Client: A lone phenylalanine is the only aromatic residue in the site we are looking at. The protein is the molybdopterin synthase sulfur carrier subunit from a Thermoproteota archaeon, and the binder is a 93-residue minibinder.

The target: MMKVKVKFFSVLRDAAGVKEALVELRDGAKVSELLEELYFRWPKLRDERDVIVLVNGKPSSSLELKEGDEVALIPPVSGG

The starting design: MKKELTKFAEQIVEAYKKRGKEATVIAVVIYPDGSEAVLFRDENGKFVLVEFDDKGNELGRYRVDKFSVLTLLDIFASAEDVDLYIYNTDINQ

Predicted structure:
């Protein structure tokens, strides 16, 4: 098991109810697995599809995560 | 101090120019592995973030609204071991 720090921005903060969270994942988990865990724990996040994911300040949707990674979620472009 | 655009950022500008269009580079981030992220405004005033590997291949492209541009710049400025270059600060157009 490993832990990553997830930071929510903009409308994602309202959906999660927190600015950041520590999330535990299996070793070798990818960004896609993190997103599934986040959607399970915070169902309202599902309303904001196609989020931009940055791992330690670097855009990536397929990156393997490591212990202590900082993951920022940026809401997608929306119509309103 | 201002700096010339990176090769990868120039690749974007040249691609638009070949189509008779203009792209304005806002910022470039260079990561330790030589990969880059380039933030720019397209010919329609839309903000776009492009992800390049260290060879100049485009790995991803994302539309970004104006308020997320500011968030991205703060994230880039706070990241460890990256080089952030800002070329244009007028994002209200």

How do they meet?

Consultant: All the structures and effects I describe come from a prediction model, and real binding may differ. That phenylalanine, F9, forms a hydrophobic strand surface with the target's I52, L54 and I74. The binder's second helix covers much of it with T71, L72, I75 and F76, while its Y62 meets I52. Nearby, the binder's Y31, D33, S35, A37 and E51 address the target loop G57, K58 and P59.

Client: Suppose someone swaps F to Q at binder position 76. Would that be an upgrade?

Consultant: No, a predicted downgrade. In the second helix, F76 rests on the target's L54. Glutamine trades that for a hydrogen bond to the G57 backbone. Contacts form elsewhere, but the binder's Y31 loses G57 and its D33 loses the salt bridge to K58. A polar group seems a poor exchange for hydrophobic cover here.

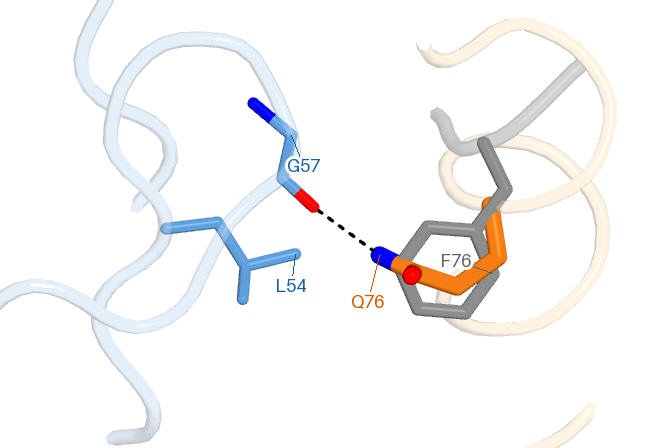
F to Q at position 76 beside target L54 and G57, with the old side chain gray, the new one orange and target residues blue. Here and below, any dashes link polar atoms that lie close in one sampled model; the text follows the consensus of the predictions, so the two can differ.

Client: Is complex formation favoured or disfavoured by L to V at position 49?

Consultant: Strongly disfavoured in the prediction. L49, in the binder's third strand, only grazes the target's P59, yet with valine the model cannot place the binder reliably. So small a contact doesn't explain it. Perhaps leucine's length supports neighbouring binder residues.

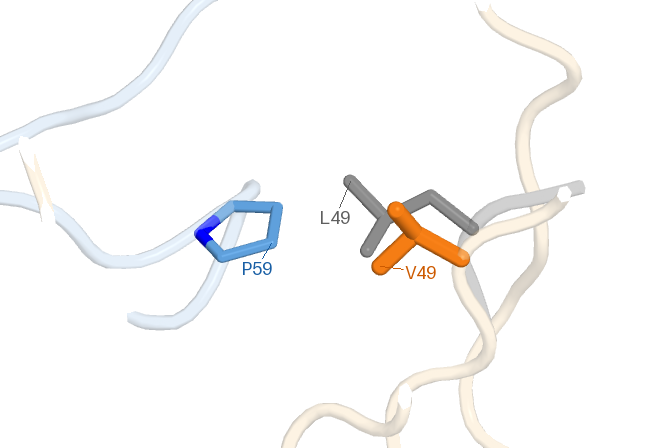
L to V at position 49, with target P59.

Client: Does S to D at position 68 favour binding or disfavour it?

Consultant: It is predicted to favour it, and this variant becomes the running best. Serine, in the second helix, only brushes the target's I74 and P75. Aspartate lies against F9, hydrogen-bonds to the S10 backbone and forms a salt bridge with R13. A carboxylate plausibly suits this spot because it can engage both a backbone amide and a positive side chain.

The pose also shifts. The binder's R61 gains packing and a backbone hydrogen bond with V77, and Y62 reaches the target's V51. Meanwhile Y31 stops packing against G57, and D33 and S35 release K58.

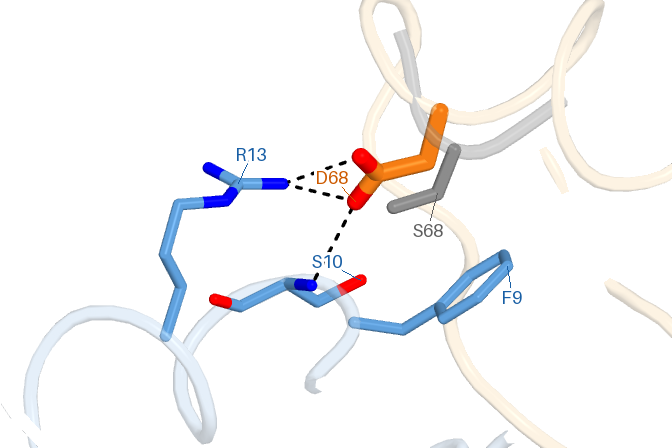
S to D at position 68, with the old binder laid onto the new pose near target F9, S10 and R13.

Client: With D68 kept, would Y to I at position 31 be an upgrade?

Consultant: No, the model expects a large downgrade. From the first strand, tyrosine lies across the target's K58 and P59 and hydrogen-bonds to the G57 backbone. Isoleucine retains only P59. A shorter, branched side chain probably cannot cover this loop as a flat ring does.

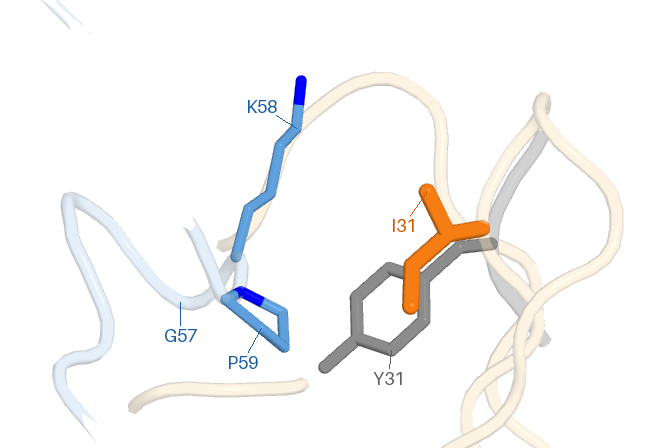
Y to I at position 31, with target G57, K58 and P59.

Client: Is the complex favoured or disfavoured by E to K at position 80?

Consultant: Neither; predicted formation is about the same. This binder loop residue hydrogen-bonds to the target's K58 through its own backbone, and lysine does likewise. That may be why reversing the charge matters so little.

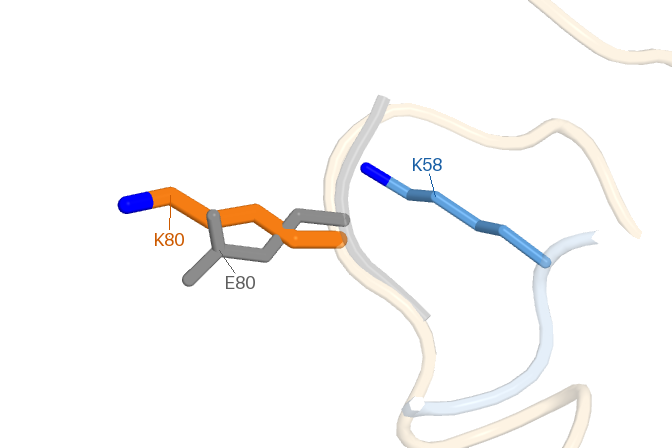
E to K at position 80, with target K58.

Client: Does Y to F at position 31 help binding or hinder it?

Consultant: Neither, the prediction suggests, so tyrosine stays. Phenylalanine gives up the hydrogen bond to the target's G57 but still covers K58 and P59, and the binder's P32 now touches K58. Set beside isoleucine, this suggests the ring matters more than the hydroxyl.

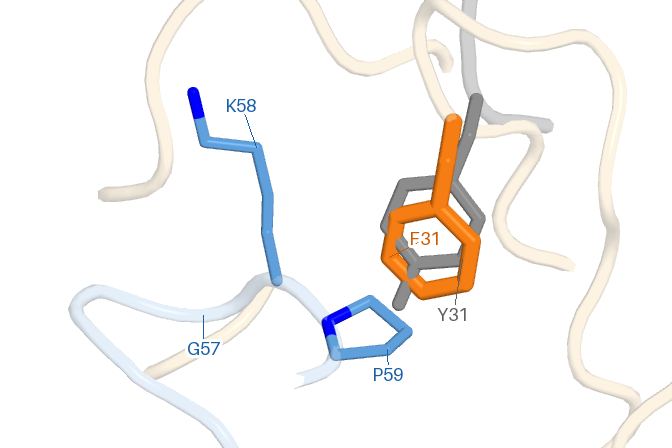
Y to F at position 31, with target G57, K58 and P59.

Client: Suppose we put in Y to I at position 62. An upgrade?

Consultant: No, a severe downgrade in the model. Y62 extends from the fourth strand over the target's V51, I52, I74, P75 and P76. With isoleucine, no dependable binding arrangement emerges. Hydrophobicity alone appears insufficient, and spanning this patch probably takes a broad ring.

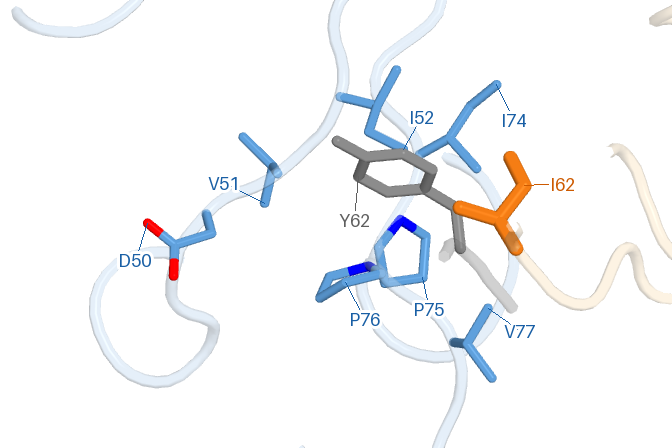
Y to I at position 62, with target V51, I52, I74, P75 and P76 among the residues drawn.

Client: Is complex formation favoured or disfavoured by L to A at position 49?

Consultant: Heavily disfavoured, by prediction. In the current pose, leucine skims the target's I74, while alanine makes no consistent contact. The binder's Y62 also loses the target's V51, P75 and P76, although F76 gains G57 and D81 forms a salt bridge with K58. I infer that L49 helps position Y62, which might explain the valine result too.

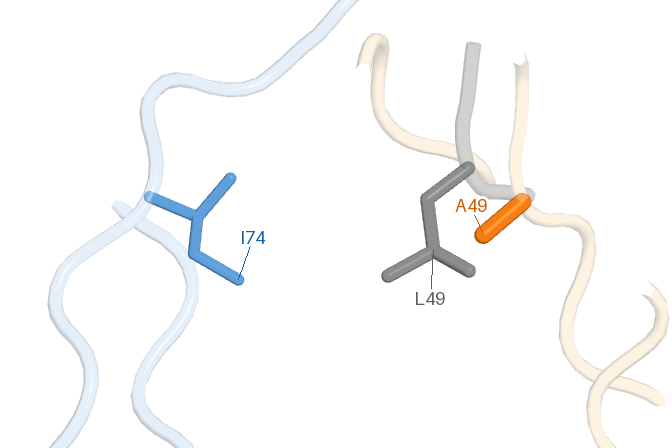
L to A at position 49, with target I74.

Client: Does L to M at that position favour binding?

Consultant: It seems to make little difference to predicted binding, and leucine remains. Methionine reaches the target's I52, while the binder's Y62 loses V51 and its L72 loses I74. Methionine is long enough to fill roughly leucine's space, which valine and alanine presumably leave partly empty.

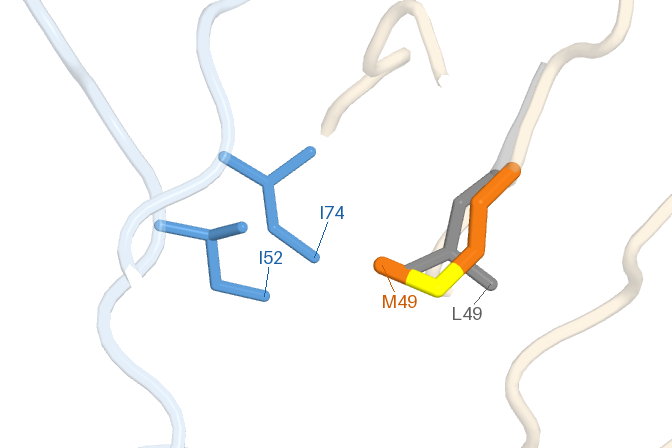
L to M at position 49, with target I52 and I74.

Client: Would L to V at position 72 be an upgrade?

Consultant: No, a large predicted downgrade. From the second helix, leucine presses against the target's F9 and I74. Valine keeps only a glancing touch on I74. The binder's Y62 loses I74 too, and its R63 loses a backbone hydrogen bond to S10. Valine probably lacks the reach, and its branching is also less suited to a helix.

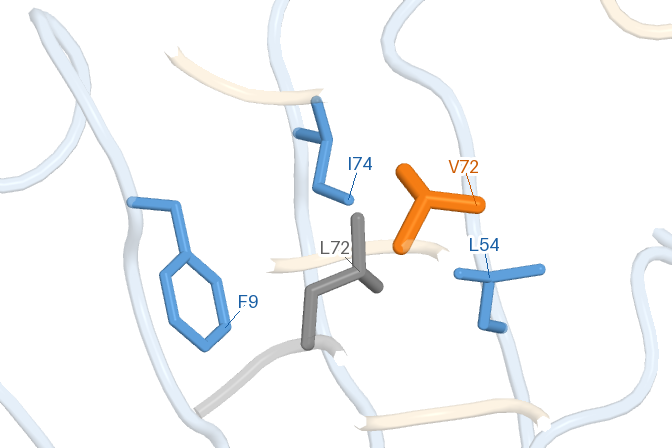
L to V at position 72, with target F9, L54 and I74.

Client: Is the complex favoured or disfavoured by E to Q at position 80?

Consultant: Neither; the computed outcome hardly moves. Removing the charge leaves this residue's backbone hydrogen bond to the target's K58 intact. The binder's F76 picks up contact with G57, without evident benefit.

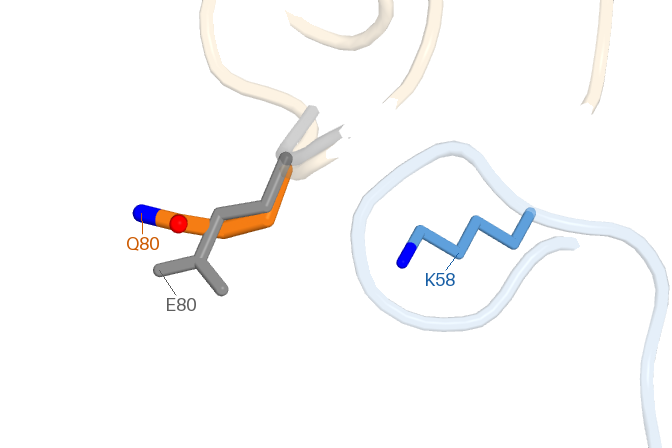
E to Q at position 80, with target K58.

Client: Does I to A at position 75 favour binding or disfavour it?

Consultant: It sharply disfavours it in the model. Isoleucine, a helical turn beyond L72, sits against the target's F9. Alanine loses that contact and merely brushes G57. A methyl group is likely too small to shield the aromatic ring from water.

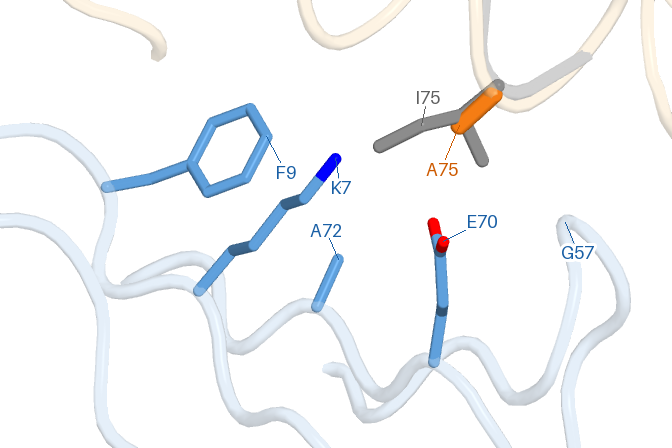
I to A at position 75, with target F9 and G57 among the residues drawn.

Client: Suppose someone makes the mutation E to D at position 80. Is that an upgrade?

Consultant: No, it is predicted to be more of a wash. The shorter acid keeps the same backbone hydrogen bond to the target's K58. Lysine, glutamine and aspartate all behave much like glutamate, so this side chain appears to contribute little. E80 stays.

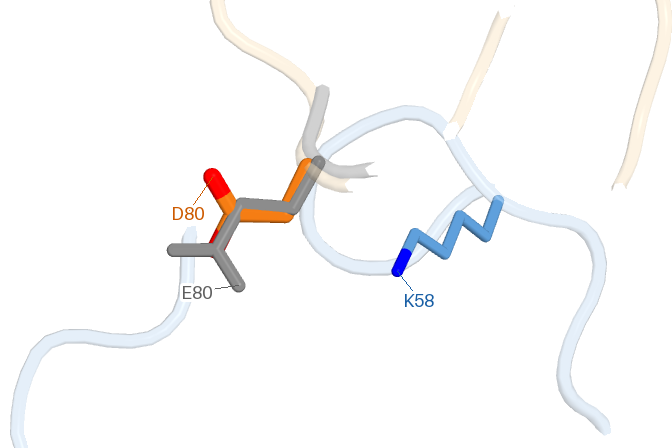
E to D at position 80, with target K58.

Client: Is complex formation favoured or disfavoured by A to L at position 37?

Consultant: Favoured, the model predicts, making this variant the running best. Alanine, in the second strand, touches the target's P59 in the starting pose but has no stable contact in the shifted one. Leucine reaches P59, probably bridging the gap with a nonpolar surface that suits the proline ring.

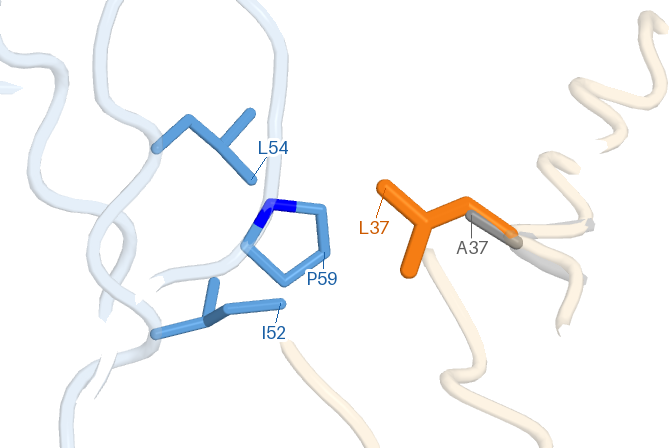
A to L at position 37, with target I52, L54 and P59.

Client: With D68 and L37 in place, does Y to F at position 62 help or hinder binding?

Consultant: Neither, as far as the prediction shows, so tyrosine is retained. Phenylalanine loses the target's P76 but still covers V51, I52, I74 and P75. As at position 31, the ring seems to do most of the work.

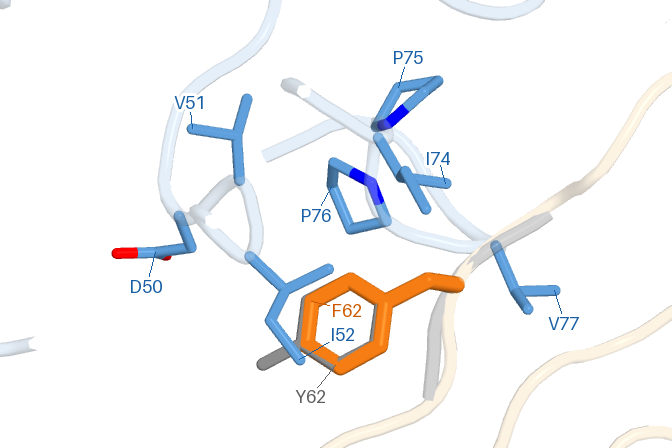
Y to F at position 62, with target V51, I52, I74, P75 and P76 among the residues drawn.

Client: Would E to L at position 51 be an upgrade?

Consultant: No, the modelled result is about level. The binder's E51, in the third strand, leans on the target's I52. Leucine only grazes I52 and P59. Extra hydrophobicity apparently brings little without a close fit, and glutamate stays.

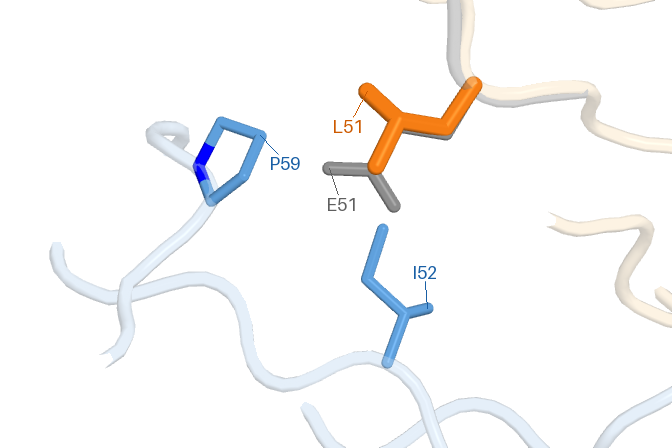
E to L at position 51, with target I52 and P59.

Client: Which design comes out best overall?

Consultant: The one combining S to D at position 68 with A to L at position 37. It is predicted to bind far better than the start, and the model is confident about its interface.

Its sequence: MKKELTKFAEQIVEAYKKRGKEATVIAVVIYPDGSELVLFRDENGKFVLVEFDDKGNELGRYRVDKFDVLTLLDIFASAEDVDLYIYNTDINQ

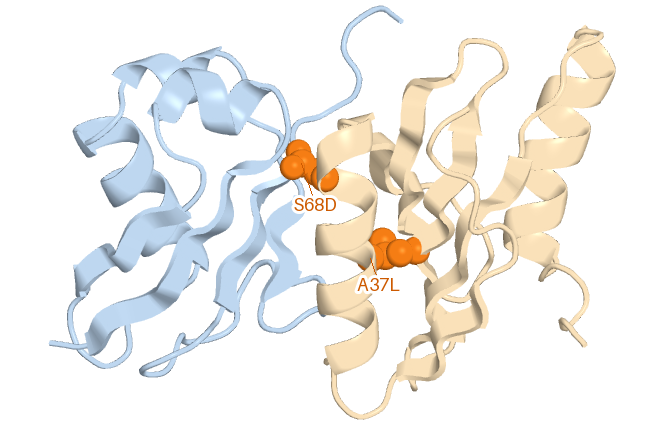
The whole final complex, with the target pale blue, the binder pale orange and the side chains that differ from the start as orange spheres.

Client: So what does this target want from a binder?

Consultant: The predictions favour substantial hydrophobic side chains over the target's F9, I74 and L54, supplied by the binder's L72, I75 and F76. They favour aromatic rings at binder position 62, across the patch around I52 and P75, and at 31, across K58 and P59. Either tyrosine or phenylalanine serves. Leucine at 37 adds cover for P59, and 49 needs a long nonpolar residue such as leucine or methionine.

At the polar edge, they favour aspartate at binder position 68, facing the target's S10 and R13. In the final model, the binder's D65 also pairs with R13, its R63 forms a salt bridge with E48, and the backbones of R61 and R63 bond to the target's V77 and P75, though no variant tests those residues.

Binder position 80 tolerates changes of charge, and leucine at 51 offers no predicted gain. The changes to avoid are shrinking 49, 72 or 75, replacing the rings at 31 or 62 with isoleucine, and putting a polar residue such as glutamine at 76.